A tryptophan on a strand is the most distinctive residue of the site studied here, on a CNP1-like family protein from Tepidimonas ignava.

Target sequence: MQRLRRTLNVALLAAGLLSTPAVHAQWLTDPNRDWREAEAPPPPGWRAERLVPFVPSVHSELRFGVDADSVTLGPDGVIRYVIVAHSASGAVNAWYEGLRCATGQVKTYAHWNPGPPGQWQPHPNPTWRNLGGEFASRPAVALARGGFCDGATPNGRPADMVRALRQHRTLDR

Starting minibinder, 66 residues: MRSEFTPEEIDRIQDAFILGPAETQKIVKKYGLTKERVELITFFLFDGSSSEDARALRSLLDSKKQ

Predicted structure:
Amino acid sequence: MQRLRRTLNVALLAAGLLSTPAVHAQWLTDPNRDWREAEAPPPPGWRAERLVPFVPSVHSELRFGVDADSVTLGPDGVIRYVIVAHSASGAVNAWYEGLRCATGQVKTYAHWNPGPPGQWQPHPNPTWRNLGGEFASRPAVALARGGFCDGATPNGRPADMVRALRQHRTLDR
Amino acid sequence: MRSEFTPEEIDRIQDAFILGPAETQKIVKKYGLTKERVELITFFLFDGSSSEDARALRSLLDSKKQ
């Protein structure tokens, strides 16, 4: 049913390094080894008038925005927010996702079903996806580079991230 | 089928997938995207929100009846 389930769980290299103290000491301090995602809050309501526009690429014909009030930073270091895309014809799509600056990964928790009535449809078993590669989510990459991440760390508080998006100052940082 | 796309082409493909099935069908035909590629694009863009959504879109794209 789900094609990518369980095919990736083979990262088991710990046993081969027991006798090398320097390598052993290094991997014992890996912060991602013990990391656990917190329970994501339910997707918040979003409103068109709260959208902060951003441009994933000059080639896109969609208008993208992040609902400014939806942006949170969890105790797990995950930035969570609602993205909304509008077409010129008036179609609207929105989704609720989390961005992890430390690993360069994104996870989609829910997709907006426009209805009527509009409602969130949760993803039953979401997974983390890398922001690298040919078809990485351009909107997520743009947010990570556009003010949500400062390298491998969240860029301050949610208000700071929203401010950075409004100012379009990613090129200098 | 092409194995490589320009950044502009990738943007157009992702825009179409975000807009929904009708625009996705057009872009799939334009670039000759395989079922496997469509499923991968849906997964990377939306986490394949469910295998059922990906399957439904793939079935629609395989249907040539309009």
């Amino acid at each position: 049913m789900q094609r990518l389930r369980r095919t990736l769980n083979v990262a088991l290299l710990a046993a081969g390094l027991l006798s090398t103290p320097a390598v052993h000491a290094q991997w014992l301090t890996d912060p991602n080894r013990d990391w656990r995602e917190a329970e994501a809050p339910p997707p918040p309501g979003w409103r068109a008038e709260r959208l902060v526009p951003f441009v994933p690429s000059v080639h896109s014909e969609l208008r993208f925005g992040v609902d400014a009030d939806s942006v949170t930073l969890g105790p797990d270091g995950v930035i969570r927010y609602v993205i909304v895309a509008h077409s010129a014809s008036g179609a609207v799509n929105a989704w609720y996702e989390g961005l992890r600056c430390a690993t360069g990964q994104v996870k989609t928790y829910a997709h907006w079903n426009p209805g009527p009535p509009g409602q969130w449809q949760p993803h039953p078993n979401p997974t983390w996806r890398n922001l690298g590669g040919e078809f990485a989510s351009r909107p997520a990459v743009a947010l990570a580079r556009g003010g949500f991440c400062d390298g491998a760390t969240p860029n301050g508080r949610p208000a700071d991230m929203v401010r950075a998006l409004r100012q379009h100052r990613t090129l200098d940082r | 089928m092409r194995s490589e796309f320009t950044p502009e082409e990738i943007d157009r493909i992702q825009d179409a997938f975000i807009l929904g099935p009708a625009e996705t069908q057009k872009i799939v035909k334009k670039y000759g995207l395989t079922k496997e590629r469509v499923e991968l694009i849906t997964f990377f863009l939306f986490d394949g929100s469910s295998s059922e959504d990906a399957r439904a879109l793939r079935s629609l794209l395989d249907s040539k009846k309009q």

Nothing was measured in the lab: the structures were predicted, and each effect was judged from the modelled interface. Every candidate was made from, and compared with, the best design so far, called the parent. Swaps were always in the binder.

## Candidate 1

The first swaps were isoleucine 10 to leucine in helix 1 and aspartate 47 to asparagine in helix 3. The starting design had no reliable placement on the target, so neither residue had known partners. The candidate was predicted to bind worse. It too lacked a dependable pose, leaving no contacts to explain why.

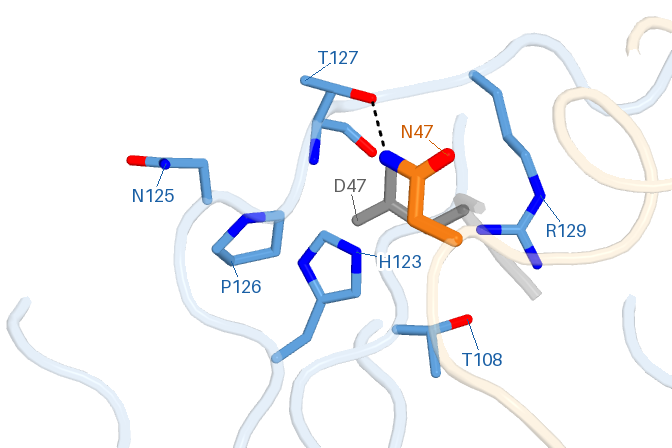
Aspartate 47 to asparagine near the target's His123, Thr127 and Arg129, with the old side chain gray, the new one orange and target residues blue. Dashes in these pictures mark polar contacts in a single prediction; only those that persist from model to model count as bonds in the text.

## Candidate 2

Phenylalanine 44 to valine came with aspartate 47 to valine, both in helix 3 of the still unplaced parent. Predicted binding was worse. The pose stayed uncertain, and neither swap could be singled out.

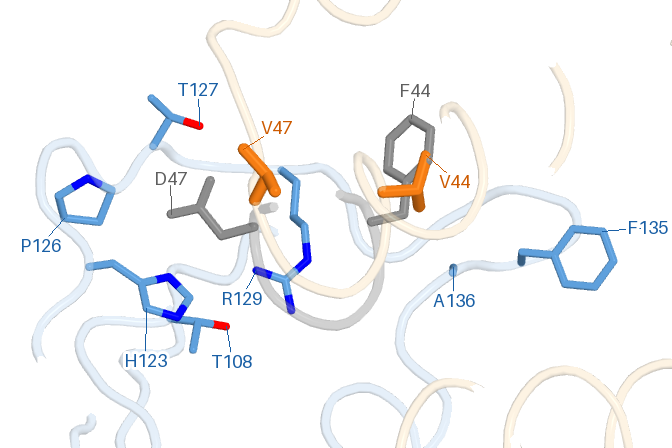
The valine swaps at 44 and 47, with the target's His123, Arg129 and Phe135.

## Candidate 3

Aspartate 15 to arginine reversed a charge in helix 1, and leucine 40 to glutamate added one in helix 3. Neither old residue had established contacts. This pair was also predicted to bind worse, with no trustworthy pose to interpret.

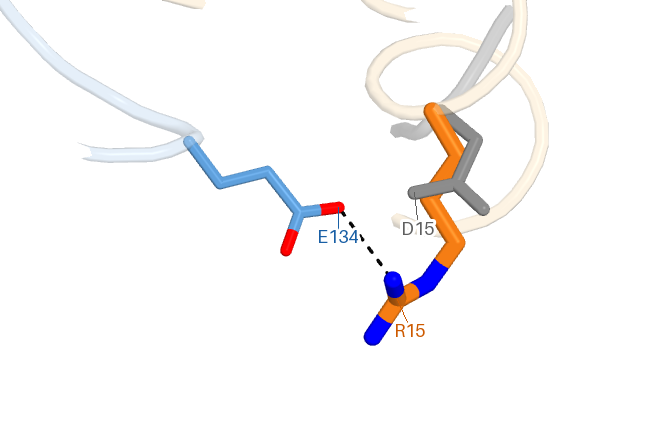
Aspartate 15 to arginine by the target's Glu134, with the old binder laid onto the new pose.

## Candidate 4

Glutamine 14 to glutamate was paired with phenylalanine 46 to tryptophan, again at positions without known partners. The candidate was predicted to bind better and became the parent.

A credible pose now appeared. Glu14 lay against the target's Phe135 and formed a salt bridge with Arg138. Trp46 nestled against the target's Trp95, Thr108, His111 and His123, with a backbone hydrogen bond to Arg129. Its broad indole ring plausibly suited this ring-rich patch, though either swap could have driven the gain.

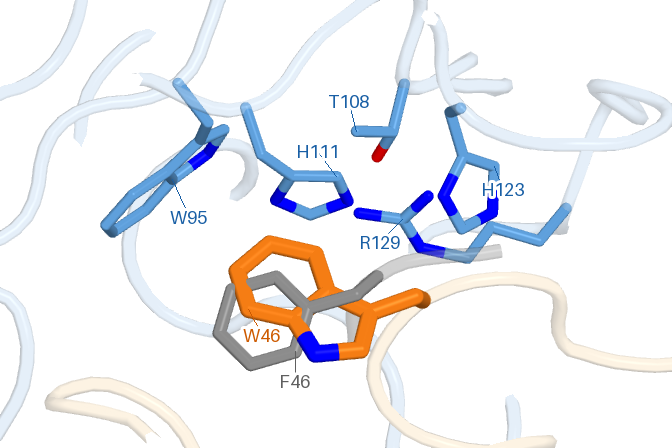
Phenylalanine 46 to tryptophan among the target's Trp95, Thr108, His111, His123 and Arg129.

## Candidate 5

The swaps were glutamate 8 to lysine and tryptophan 46 to phenylalanine. Glu8 had only grazed the target's His59, while Trp46 had occupied the patch around Trp95. The model predicted far worse binding, and the pose became unreliable again. The smaller ring was the likelier cause, but it was not tested alone here.

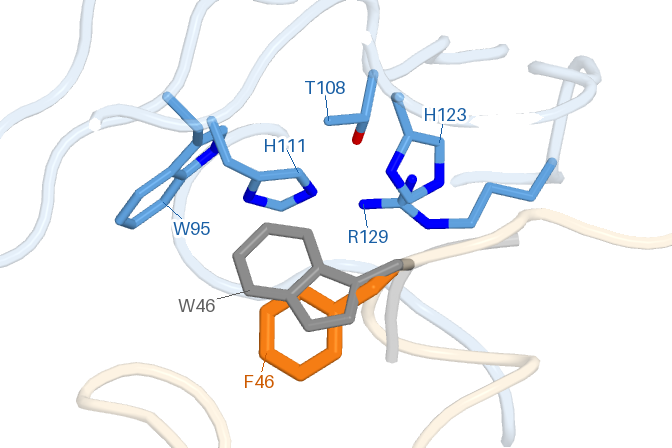
Tryptophan 46 to phenylalanine beside the target's Trp95, His111 and His123.

## Candidate 6

Arginine 12 to glutamine was combined with phenylalanine 44 to leucine. Arg12 had hydrogen-bonded to the backbone of the target's His59 and made a close salt bridge with Glu61. Phe44 had brushed Arg129, Glu134 and Phe135.

Predicted binding was about the same, so the parent stayed. Gln12 kept no lasting contact, while Leu44 rested on the target's Phe135. Either the changes offset each other or neither mattered much.

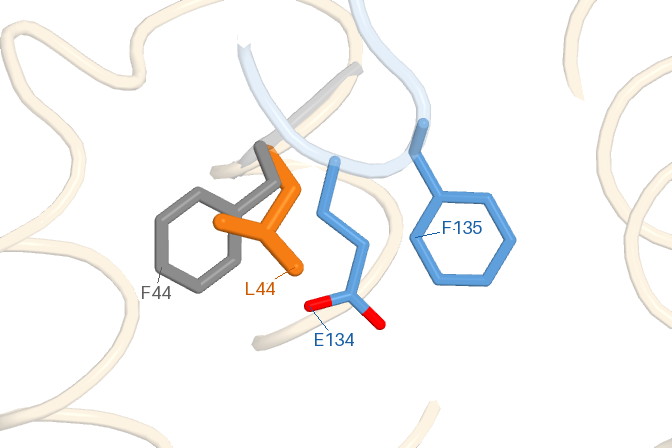
Phenylalanine 44 to leucine near the target's Glu134 and Phe135.

## Candidate 7

Aspartate 11 to glutamate accompanied phenylalanine 44 to valine. Asp11 had hydrogen-bonded to the target's Ser57, leaned on His59 and paired with Arg138, whereas Phe44 made only glancing contacts. Together the swaps were predicted to bind better, and both were carried forward.

Glu11 kept the His59 contact and the salt bridge but lost the bond to Ser57. Val44 just reached the target's Ala136. A longer acid or a less bulky neighbour for the Phe135 region may have eased the fit, but the contacts showed no clear gain.

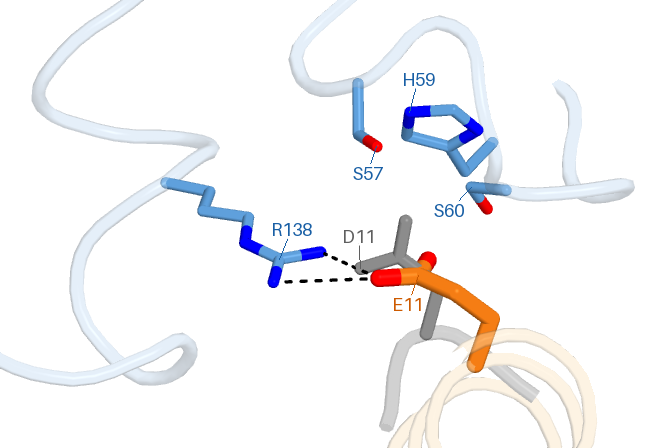
Aspartate 11 to glutamate with the target's Ser57, His59, Ser60 and Arg138.

## Candidate 8

Tryptophan 46 to phenylalanine was made alone, replacing the ring that met the target's Trp95, Thr108, His111 and His123. The candidate was predicted to bind far worse.

The binder shifted, and Phe46 held no consistent contact. Glu11 traded its salt bridge with the target's Arg138 for a hydrogen bond to His59, and Asp47 came off His123. The larger ring apparently anchored the whole pose.

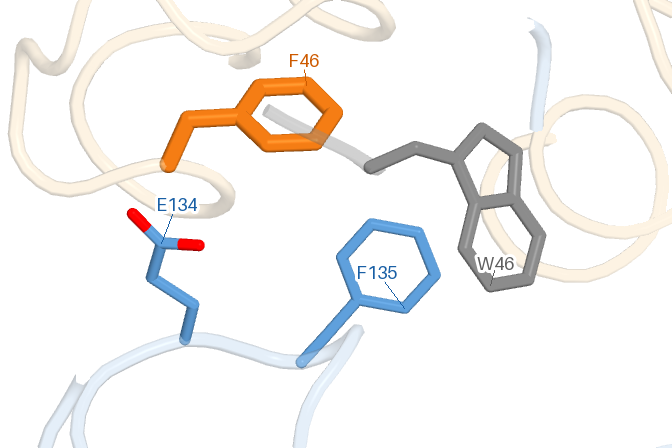
Tryptophan 46 to phenylalanine with the target's Glu134 and Phe135, the old binder laid onto the new pose.

## Candidate 9

Glutamate 14 to leucine replaced an acid that had touched the target's Phe135 and paired with Arg138. Better binding was predicted, and this became the parent.

Leu14 only skimmed Arg138, and the binder's Leu45 lost its packing on Phe135, so the contacts did not account for the gain. Leucine favors helices, and Glu11 already supplied a partner for Arg138, which may have made a second acid unnecessary.

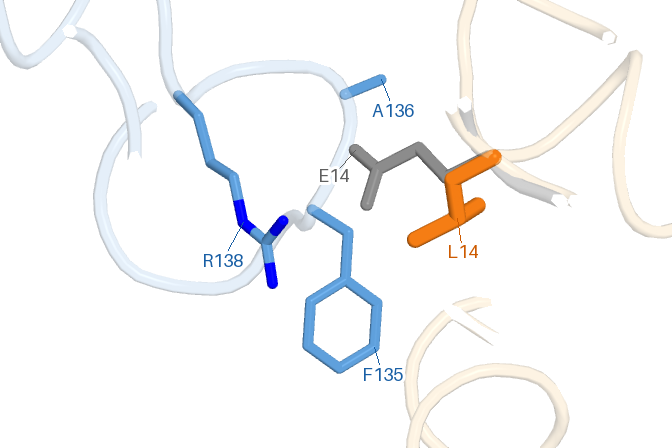
Glutamate 14 to leucine near the target's Phe135, Ala136 and Arg138.

## Candidate 10

Glutamate 8 to lysine and tryptophan 46 to phenylalanine were applied to the new parent, where Glu8 had no regular partner and Trp46 sat in its usual patch. The pair was predicted to bind far worse.

Lys8 formed a salt bridge with the target's Glu61, while Arg12 lost its hold on Glu61 and His59, suggesting competition between the two positive side chains. Phe46 kept only His111 and the backbone bond to Arg129.

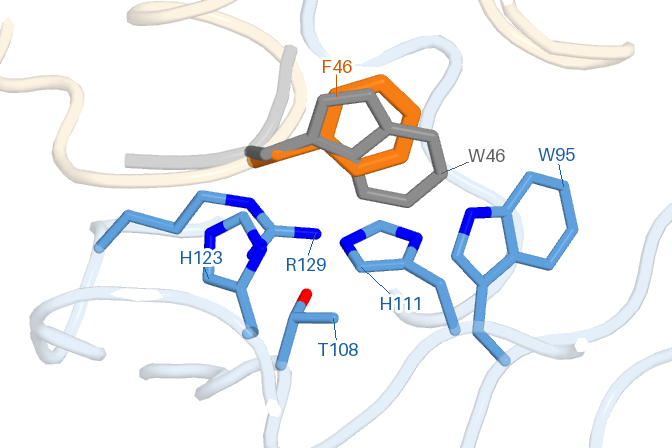
Tryptophan 46 to phenylalanine amid the target's Trp95, Thr108, His111, His123 and Arg129.

## Candidate 11

Tryptophan 46 to phenylalanine was next tried alone on this parent, at the same patch around the target's Trp95. Once more, predicted binding was far worse.

Phe46 retained His111 and the Arg129 backbone bond but missed Trp95, Thr108 and His123. Its neighbour Asp47 lost the target's His123 and Thr127. New packing of Val44 and Leu45 on Phe135 did not compensate. A single ring seemed too small to span the patch.

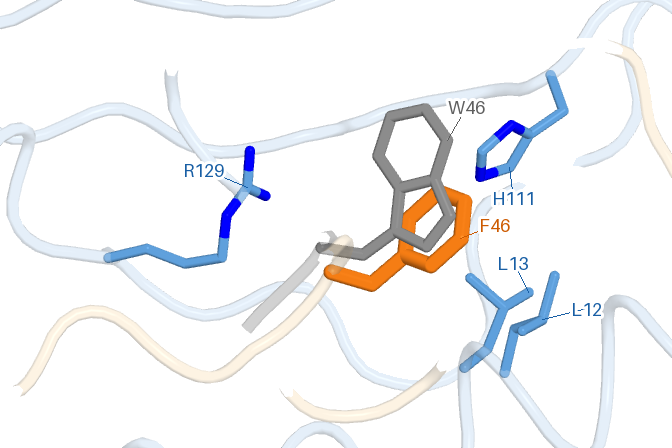
Tryptophan 46 to phenylalanine with the target's Leu12, Leu13, His111 and Arg129, the old binder laid onto the new pose.

## Candidate 12

Proline 7 to lysine was joined by isoleucine 18 to leucine. Pro7 had no stable contact. Ile18 had packed against the target's Leu62, Phe64 and Trp95, with a backbone hydrogen bond to Asn93. Predicted binding hardly changed, and neither swap was kept.

Lys7 found no partner, and Leu18 preserved the old contacts, so this hydrophobic surface seemed to accept either isomer. The binder's Leu19 gained the target's Ala85, and Arg58 gained Glu134, without evident benefit.

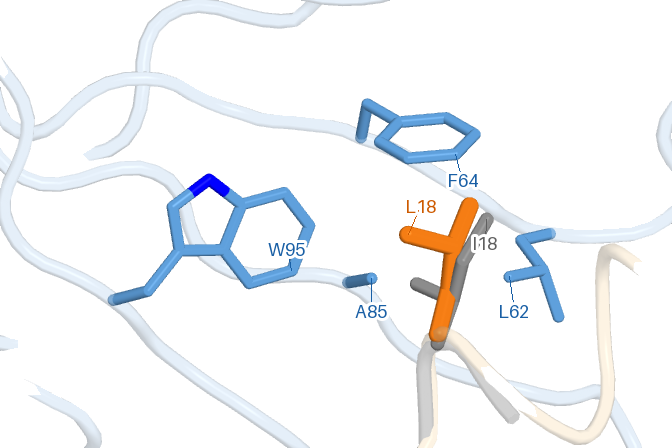
Isoleucine 18 to leucine against the target's Leu62, Phe64, Ala85 and Trp95.

## Candidate 13

Glutamate 39 to lysine reversed a charge in helix 3 that had no persistent target contact. The candidate was predicted to bind about as well as the parent, which stayed. Lys39 also made no contact, probably explaining the indifference.

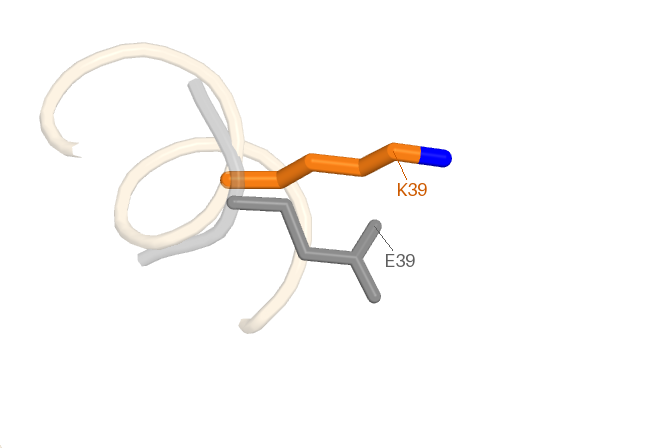
Glutamate 39 to lysine, with no target residue close enough to draw.

## Candidate 14

Arginine 12 to asparagine came with arginine 58 to serine. Arg12 had held the target's His59 and Glu61, and Arg58, in helix 4, had lain against Phe135. The prediction was for worse binding.

Asn12 lost those contacts and Ser58 scarcely reached Phe135, although the binder's Asp15 no longer sat near the like charge of Glu61. Both replacements were probably too short. Since candidate 6 had tolerated losing Arg12, that loss could not be assumed to be the cause.

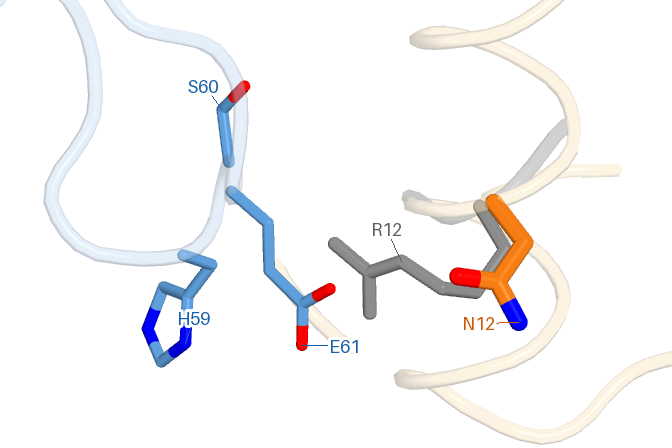
Arginine 12 to asparagine by the target's His59, Ser60 and Glu61.

## Candidate 15

Alanine 54 to lysine lengthened a helix 4 side chain that had lightly touched the target's Gly133 and Glu134. Predicted binding stayed level, and the parent was retained. Lys54 brushed the target's Asn130, Gly132, Phe135 and Ala136 without forming a salt bridge, suggesting an undemanding position at the rim.

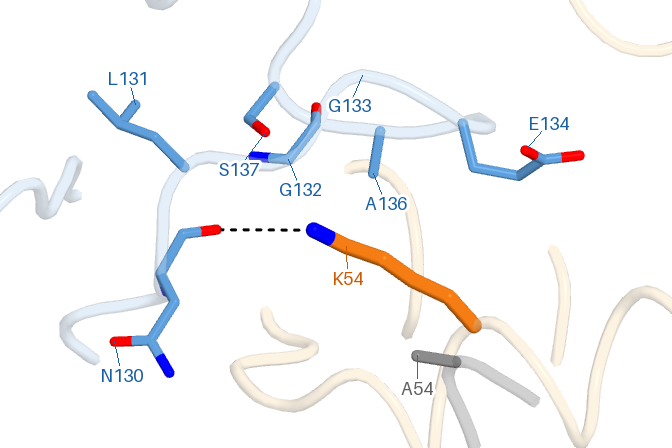
Alanine 54 to lysine alongside the target's Asn130, Gly132, Glu134 and Ala136.

## Candidate 16

Leucine 19 to arginine was paired with leucine 57 to tyrosine. Leu19 had packed against the target's Leu62, Ser87 and Ala91, and Leu57 against Phe135. This candidate was predicted to bind far worse and had no dependable pose. A charge on a largely nonpolar surface, a bulkier ring against Phe135, or both could have been responsible.

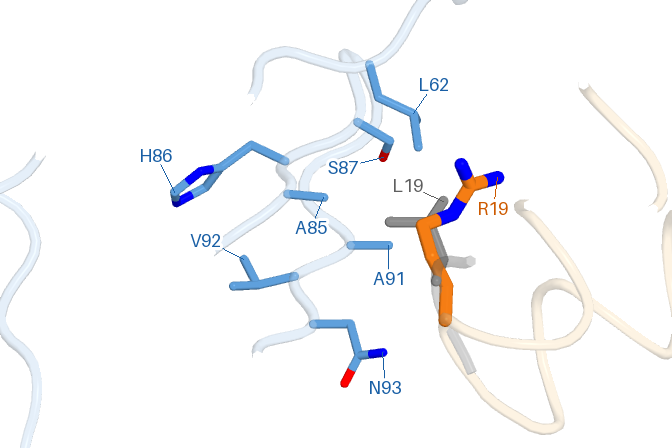
Leucine 19 to arginine near the target's Leu62, Ser87 and Ala91, with the variant laid onto the earlier design's pose.

## What the predictions favored

Candidate 9 was the best design, predicted to bind far better than the start and modelled with a confident interface. It carried aspartate 11 to glutamate, glutamine 14 to leucine, phenylalanine 44 to valine and phenylalanine 46 to tryptophan.

Final sequence: MRSEFTPEEIERILDAFILGPAETQKIVKKYGLTKERVELITFVLWDGSSSEDARALRSLLDSKKQ

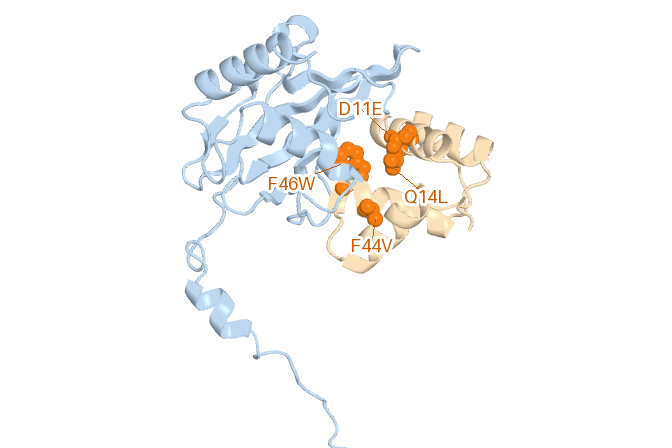
The final complex, with the target pale blue, the binder pale orange and side chains that differ from the start as orange spheres.

Above all, the predictions favored tryptophan at binder position 46, spanning the target's Trp95, Thr108, His111 and His123. Beside it, Asp47 hydrogen-bonded to His123, and the backbone of residues 45 to 47 bonded to Arg129 and Thr127.

Aliphatic side chains suited binder positions 18 and 19, over the target's Leu62 and its neighbours, with isoleucine or leucine accepted at 18. The binder's Leu57, Arg58 and Leu61 packed around the target's Phe135. On the polar side, an acid at binder position 11 paired with Arg138, Asp15 hydrogen-bonded to Ser60, and Arg12 paired with Glu61, though that pairing's value was uncertain. Leucine was preferred to a second acid at 14, while positions 7, 39 and 54 tolerated lysine.

The clearest thing to avoid was phenylalanine at 46. The predictions also disfavored arginine at 19 with tyrosine at 57, and shortening both arginines at 12 and 58, although those swaps were tested only as pairs.